Client: A phenylalanine on a target loop sits at this site, along with a proline-bearing loop and a largely hydrophobic helix. The target is an SRPBCC family protein from Mycobacteriales, and the design is an 84-residue minibinder.

Target sequence: MTALLSRELDYLDDAPVRVCRSAVVAVDKDLLFAVIAEDPAQWGCWCAGFTTASRWTTAAPPGVGSRRTMHAFGTDFHETVLAFDAGARFVFRVDECSVPILKAFVEEWRFDAVPNSAQPRTILTWAMAADSPLPVAVMRPFLRIQQAVLMKLAARRLRRRYGR

Starting binder: DEDEDEEELEELEIMAEILAFLRELLVEFQKLYREYSDDDDDDDDDDYDEDHDDDLEYHIKQMIRLLEALIKFLEKALKKFKRR

The two are predicted to dock like this:
Amino acid sequence: MTALLSRELDYLDDAPVRVCRSAVVAVDKDLLFAVIAEDPAQWGCWCAGFTTASRWTTAAPPGVGSRRTMHAFGTDFHETVLAFDAGARFVFRVDECSVPILKAFVEEWRFDAVPNSAQPRTILTWAMAADSPLPVAVMRPFLRIQQAVLMKLAARRLRRRYGR
Amino acid sequence: DEDEDEEELEELEIMAEILAFLRELLVEFQKLYREYSDDDDDDDDDDYDEDHDDDLEYHIKQMIRLLEALIKFLEKALKKFKRR
Repeated sequence: MTALLSRELDYLDDAPVRVCRSAVVAVDKDLLFAVIAEDPAQWGCWCAGFTTASRWTTAAPPGVGSRRTMHAFGTDFHETVLAFDAGARFVFRVDECSVPILKAFVEEWRFDAVPNSAQPRTILTWAMAADSPLPVAVMRPFLRIQQAVLMKLAARRLRRRYGR
Repeated sequence: DEDEDEEELEELEIMAEILAFLRELLVEFQKLYREYSDDDDDDDDDDYDEDHDDDLEYHIKQMIRLLEALIKFLEKALKKFKRR
């Protein structure tokens, strides 16, 4: 495990690499929040490359200061929650990673209901703020393309599994 | 002198670990590409939320190309350090 620099919420605006992508998902925002923020193991069901081995390492209920282990792409991430606004916003930082590809990493998920919709629909926003041993010119397109792929797949899988 | 050798060895180990990770990630994206280039049985007609299937395949291809280029670059860099 490699320790990352501890960054806080302002890193979402300050990081050398920042990428953000949104999608509309036909799922209620409170259910989406529960799936994405409250249940790490569910990431293996909707987020490509993640396993169901992801878990909280601190006692329930989760909230700011809670820690979790996420497992994806053969990599372990140890994370601390920075924001936990139910149904609206979930932010965490990576404290340690089993691969030394990151120097600092903060990730944000936002959930906004689509108003006046006949069925529940959510604008799901995913943002990543990062620094890496690799140059910005490499890391920025890497994260942008990864986000584009994973977000498109996630939107399909979340809708199919939790929609209706 | 001894500290300089340690720093160089740490950089080489970091590069090698990054290289191993990129190789594993390439395998995962190649699997995704095969899955979605063979997705003719995808019933997205009713669930189709635009014409973004071409966008997904395009982005997977772009990731594969980027990963292949990064892997090649790191392999070449590691080879140069080994010879010195």

Consultant: The binder has two helices joined by an acidic loop. The first lies across the target's Phe73 and Pro100, and the second follows the target helix from Val138 to Leu153. Plausible as they may seem, all structures and binding effects here are computed, not measured.

Client: Round one is F21A+Y36L+D47S. What happens?

Consultant: Binder Phe21 rests against target Val99 and Ile101, and Tyr36 against target Leu153, while Asp47 has no lasting partner. The set is predicted to be harmful, so the starting design stays. No reliable placement emerges. Alanine may leave a hydrophobic gap at 21, but the mutations cannot be separated.

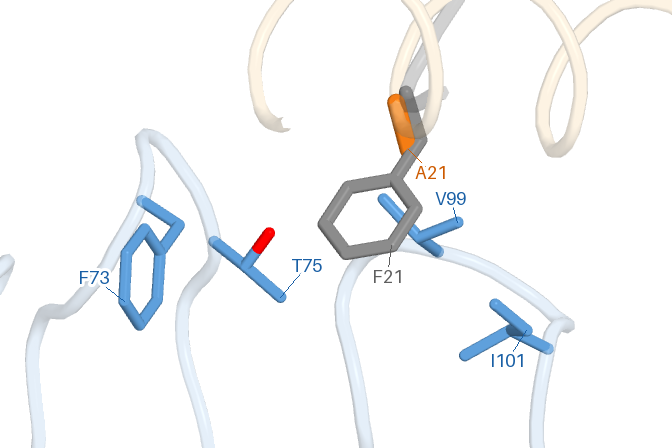
F21A is shown with the old side chain gray, the new one orange, and target Phe73, Thr75, Val99 and Ile101 blue. Here and below, any dashes link polar atoms that lie close in one sampled model; the text goes by what most predictions agree on, which may be fewer bonds.

Client: What about E17I+M63R?

Consultant: Binder Glu17 touches target Pro100, and Met63 nestles among target Phe142, Ile145 and Gln146. This variant is expected to be a weaker binder and is dropped. Its binding mode is uncertain, though arginine's charge could be costly in such greasy surroundings.

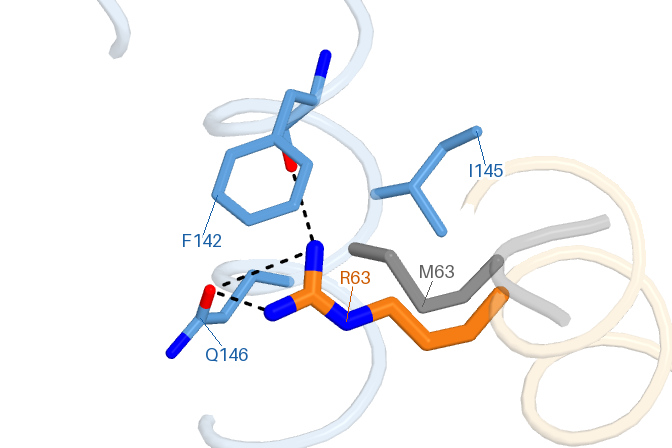
M63R appears beside target Phe142, Ile145 and Gln146.

Client: And F29N+L56W?

Consultant: Both old residues contact target Val149, with Leu56 also reaching target Lys152 and Leu153. The calculation strongly favors the pair, making this the best design so far. Asn29 hydrogen-bonds to target Gln146, while Trp56 keeps leucine's partners and adds a hydrogen bond to the Val149 backbone. Satisfying polar groups amid a hydrophobic surface probably helps, although neither mutation is tested alone.

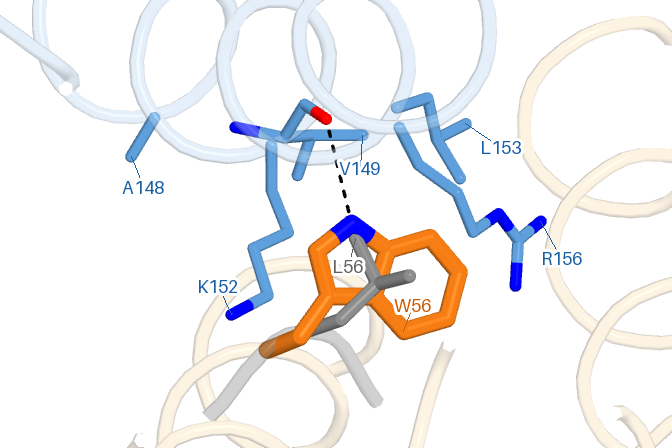
L56W is drawn with target Val149, Lys152 and Leu153.

Client: How does I14M+F21I+H52L+I60E compare with that?

Consultant: Binder Ile14, Phe21 and Ile60 cover target Pro100, the Val99 and Ile101 pair, and Val149, respectively; His52 grazes target Lys152. A much weaker binder is expected, and nothing is kept. The complex is poorly defined, but burying glutamate against valine is one likely cost.

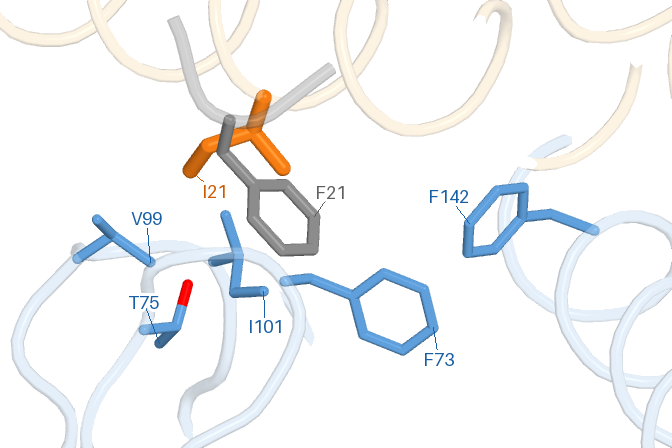
F21I is seen among target Phe73, Val99, Ile101 and Phe142.

Client: Round five tries F21L+L25I.

Consultant: Binder Phe21 meets the target's Val99 and Ile101, and Leu25, a helical turn away, meets its Phe73 and Phe142. Changing both is predicted to be very harmful, so the best design so far stands. The variant finds no convincing fit. Perhaps reshaping two neighbors loosens the packing in this sequence, even though both stay hydrophobic.

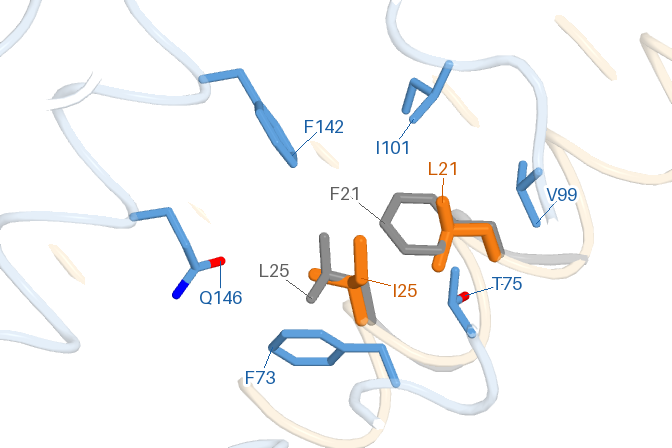
F21L+L25I faces target Phe73, Val99, Ile101 and Phe142.

Client: What comes of F21A+L25I+L32P+D44E?

Consultant: Besides those same two positions, this alters binder Leu32, against target Ala48 and Leu153, and Asp44, salt-bridged to target Arg159 and Arg160. It is strongly disfavored by the calculation and discarded. There is no trustworthy geometry to read, but proline could disrupt the first helix, and alanine offers little packing surface.

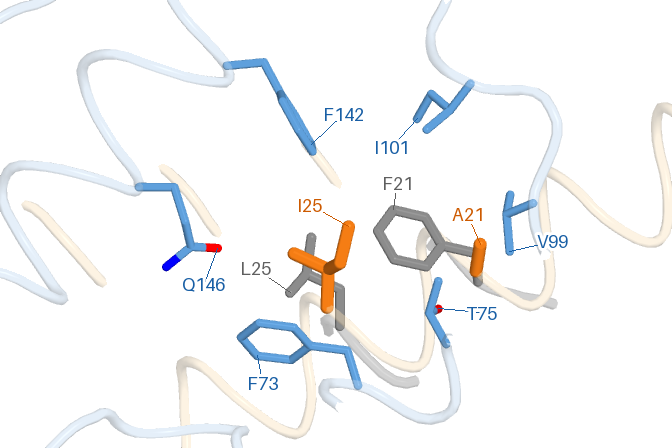
F21A+L25I, laid onto the earlier design's pose, appears with target Phe73, Val99, Ile101 and Phe142.

Client: Next is E17K+L25I+R83A.

Consultant: Binder Glu17 leans on target Pro100, Leu25 on target Phe73 and Phe142, and Arg83 has no regular contact. The combination is predicted to be helpful, and all three carry forward. Lys17 only skims target Ser98 through Pro100, Ile25 retains Phe73, and Ala83 stays free. Elsewhere, binder Glu28 reaches target Ala48, and the acidic loop trades one salt bridge for another. These contacts don't clearly explain the gain, but Ile25 is evidently acceptable here.

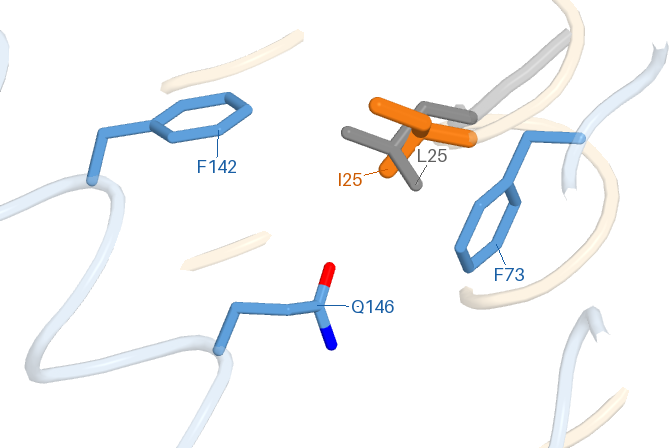
L25I is shown near target Phe73, Phe142 and Gln146.

Client: What does I14A+F21L+E24R+M63Q do?

Consultant: On the target, Ile14 touches Pro100; Phe21 now touches Phe73, Thr75, Val99 and Ile101; Glu24 touches Phe73; and Met63 touches Phe142, Ile145 and Gln146. The result is expected to be a stronger binder and becomes the best design so far.

Arg24 lies along target Phe73 and Gly74, hydrogen-bonding to the Phe73 backbone and Thr75. Gln63 preserves methionine's contacts and adds hydrogen bonds to target Gln146 and the Phe142 backbone. Ala14 scarcely reaches Pro100, while Leu21 keeps Val99 and Ile101. The leucine and isoleucine pair from round five is now accommodated, possibly because Arg24 holds the target loop that the smaller Leu21 releases.

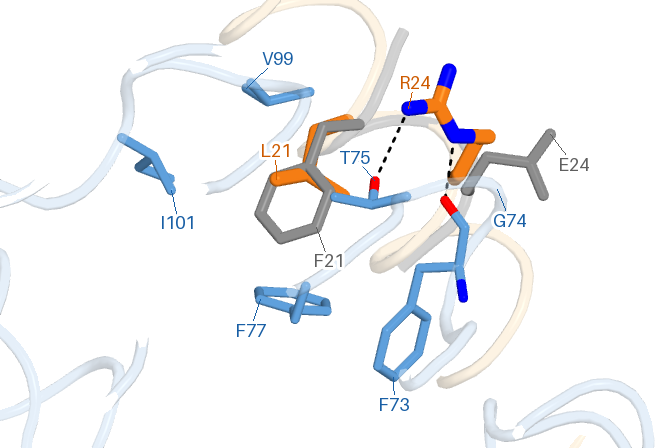
F21L+E24R is pictured with target Phe73, Gly74, Thr75, Val99 and Ile101.

Client: Round nine brings E13K+D38R+D47E.

Consultant: None of these binder residues consistently meets the target. The mutations are predicted to be harmless, without a gain to carry forward. Only Glu47 brushes the target, at Arg121, so the two charge reversals probably lie too far away to matter.

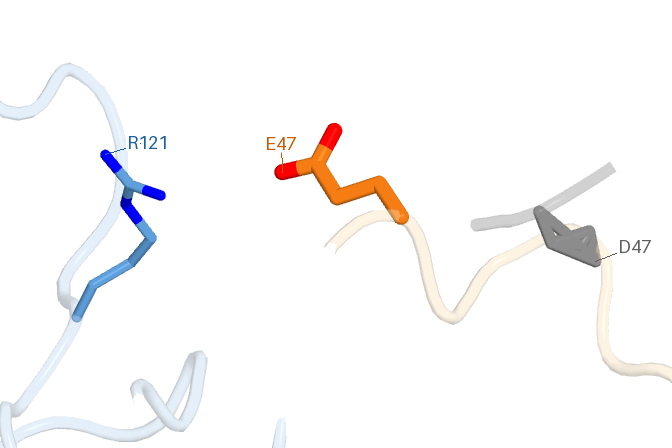
D47E appears near target Arg121, with the old binder laid onto the new pose.

Client: And K17Q+H52D?

Consultant: Binder Lys17 now lies against target Val99 and Pro100, and His52 has no stable partner. Binding is expected to stay about level, and neither is adopted. Gln17 adds a hydrogen bond to the target's Ser98 backbone, and Asp52 a salt bridge to its Lys152. Such bonds may bring little when water competes for the same groups.

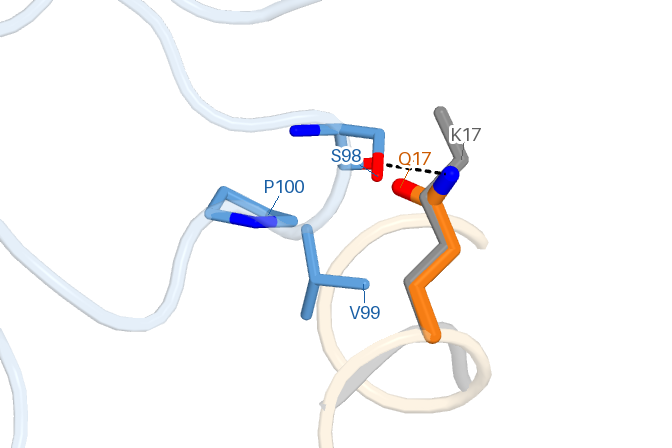
K17Q is drawn against target Ser98, Val99 and Pro100.

Client: How about I18V+R24A+E28L+L66M?

Consultant: Binder Ile18 contacts target Pro100 and Ile101, and Arg24 bonds to the Phe73 loop. Glu28 contacts target Gly49 and Phe73, and Leu66 target Pro141 and Phe142. The calculation heavily disfavors this set, which is left behind. Val18, Ala24 and Met66 all lose steady contact, and Leu28 keeps only Phe73. Losing support on both helices is the likely reason.

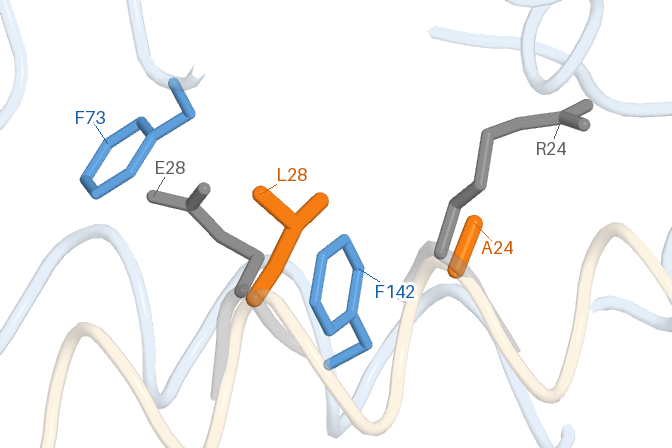
E28L+R24A is shown with target Phe73 and Phe142, the old binder overlaid on the new pose.

Client: Round twelve is A20G+W56L+L70I.

Consultant: Binder Ala20 makes no steady contact, Trp56 has its hydrogen bond and packing around target Val149, and Leu70 meets target Val138. The calculation is indifferent, so the best design so far is unchanged. Ile70 keeps Val138, and Leu56 keeps the packing without the bond. Tryptophan thus looks dispensable here, which hints, without proof, that Asn29 matters more in round three.

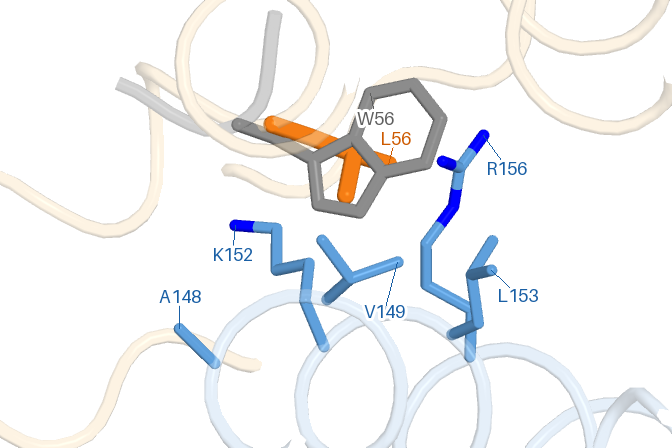
W56L sits beside target Val149, Lys152 and Leu153.

Client: What follows from I18F+I25V+D40Y+Q63D?

Consultant: Binder Ile18 covers target Pro100 and Ile101, Ile25 spans target Phe73 and Phe142, and Asp40 grazes target Arg156. Gln63 bonds to the target's Gln146 and Phe142 backbone. This is expected to be a far weaker binder and is set aside. Phe18 shifts to target Ile101 and Leu134, Tyr40 is unengaged, and both Val25 and Asp63 lose Phe142. Aspartate makes neither of glutamine's hydrogen bonds; being shorter, charged and unable to donate, it plausibly contributes.

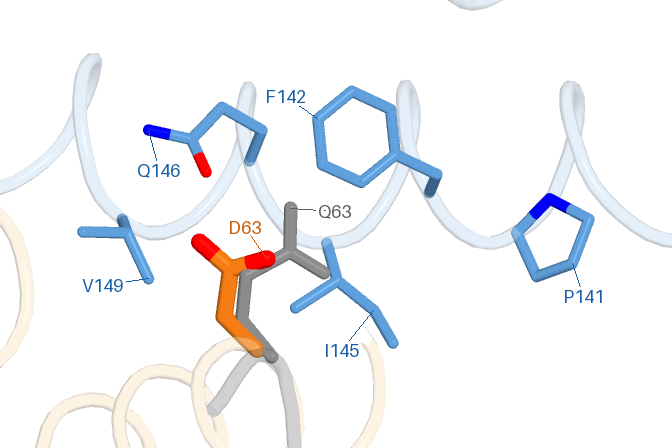
Q63D is seen with target Phe142, Ile145 and Gln146.

Client: What about E50D+D51E?

Consultant: In the binder loop, Glu50 has a backbone hydrogen bond with target Lys152, which Asp51 just brushes. The swap is predicted to be harmless but is not retained. Both contacts fade, while binder Asp47 pairs with target Arg159, suggesting that the loop's acids can stand in for one another.

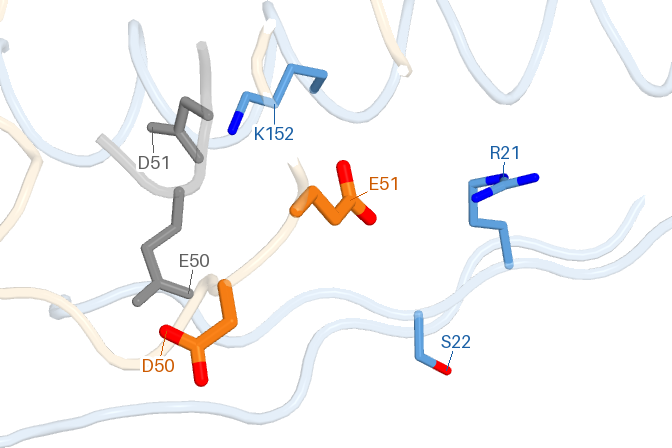
E50D+D51E appears with target Arg21, Ser22 and Lys152, the old binder placed on the new pose.

Client: And I18P+E28N+N29D?

Consultant: Binder Ile18 sits on target Pro100 and Ile101, Glu28 on target Gly49 and Phe73, and Asn29 bonds to target Gln146. These mutations are predicted to be harmful together and are dropped. Pro18 trades Ile101 for Val99, Asn28 keeps only Phe73, and Asp29 still bonds to Gln146. Proline may strain the helix, or aspartate may bury a charge.

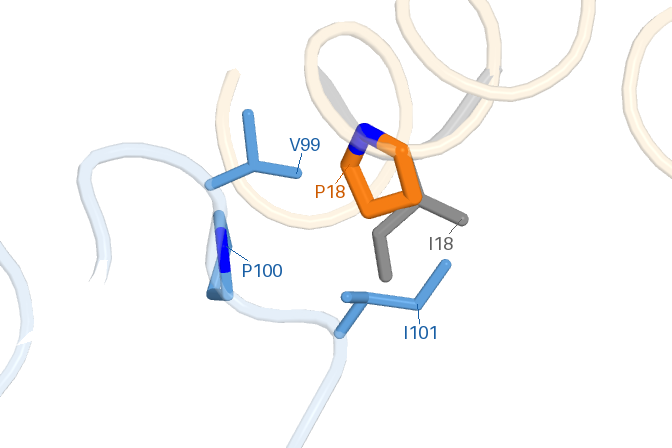
I18P is pictured by target Val99, Pro100 and Ile101.

Client: Round sixteen makes D47E+A69G.

Consultant: Neither binder residue has a steady target partner. The variant is expected to bind about as well and is not taken up. Both positions remain free, which probably explains the tolerance; new salt bridges from binder Asp41 to target Arg156 and Arg160 bring no evident benefit.

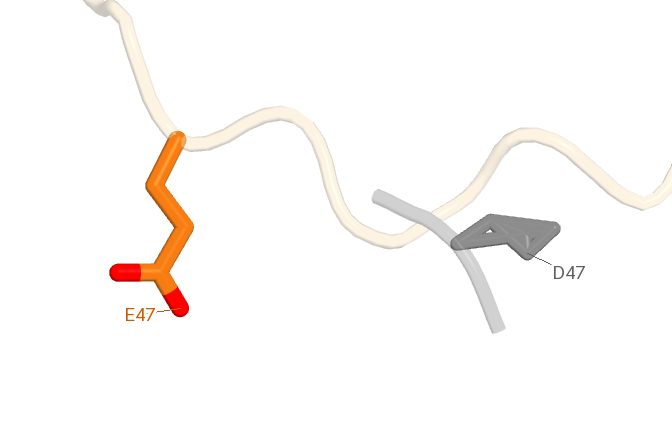
D47E is shown with the old binder laid onto the new pose and no target residue close enough to draw.

Client: How does L21N+D51I+D53Y+Q63N fare?

Consultant: Binder Leu21 covers target Val99 and Ile101. Asp51 skims target Lys152, Asp53 salt-bridges it, and Gln63 bonds to target Phe142 and Gln146. The set is strongly disfavored by the calculation and goes no further. Asn21 gains hydrogen bonds to target Thr75 and the Phe73 backbone but loses Ile101, while binder Arg24 loses its Thr75 bond. Both loop positions disengage, and Asn63 keeps the Gln146 bond but misses Phe142. The new bonds apparently cannot repay those losses.

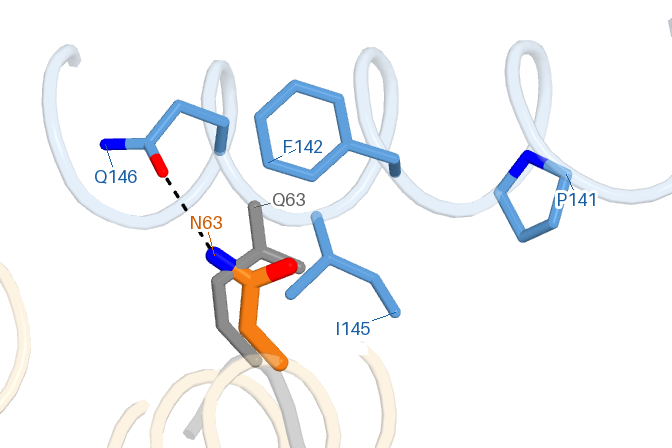
Q63N is drawn with target Pro141, Phe142, Ile145 and Gln146.

Client: What happens with E28V+Y36H?

Consultant: Binder Glu28 touches target Gly49 and Phe73, while Tyr36 no longer has a regular partner. The pair is predicted to be harmless, with no gain, and is not kept. Val28 still meets Phe73 and His36 stays free, so glutamate's charge seems unnecessary at 28.

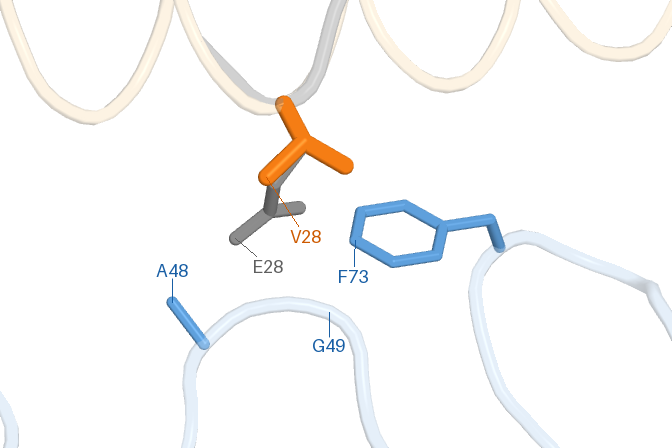
E28V appears beside target Ala48, Gly49 and Phe73.

Client: Which design is best overall?

Consultant: The one from round eight, carrying I14A+E17K+F21L+E24R+L25I+F29N+L56W+M63Q+R83A. It is expected to be a much stronger binder than the start, and its interface is predicted with confidence.

Final sequence: DEDEDEEELEELEAMAKILALLRRILVENQKLYREYSDDDDDDDDDDYDEDHDDDWEYHIKQQIRLLEALIKFLEKALKKFKAR

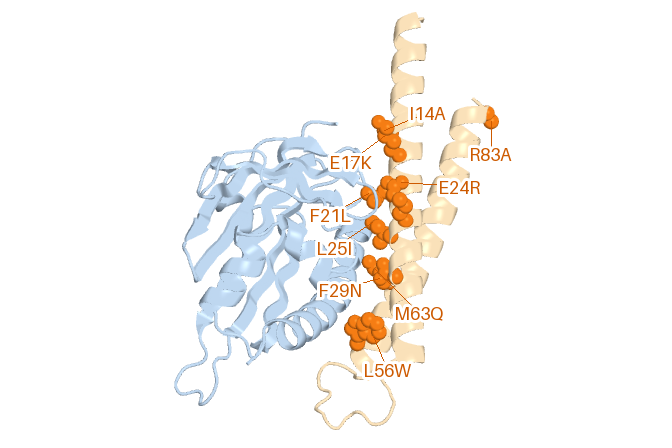
The whole final complex shows the target pale blue, the binder pale orange, and side chains that differ from the start as orange spheres.

Client: So what does this target want from a binder?

Consultant: The predictions favor hydrophobic packing on both helices, supported by well-placed hydrogen bonds, though every round mixes mutations. On the first helix, that means Ile18 and Leu21 against the target's Val99 to Ile101 loop, Ile25 between its Phe73 and Phe142, and Leu32 against its Ala48 and Leu153. On the second, it means tryptophan or leucine at 56 and Ile60 over target Val149, with aliphatic side chains at 66, 67 and 70 covering target Val138, Pro141 and Phe142.

The favored polar residues are a long donor, Arg24, for the target's Phe73 backbone and Thr75, and neutral amides, Asn29 and Gln63, for its Gln146, with glutamine long enough to reach the Phe142 backbone too. The acidic loop suits the target's nearby lysine and arginines, but extra salt bridges add little predicted benefit. The calculation disfavors combinations that put proline in the first helix, charge at binder positions 29, 60 or 63, or alanine or asparagine at 21, or that trim several interface side chains without supplying new support.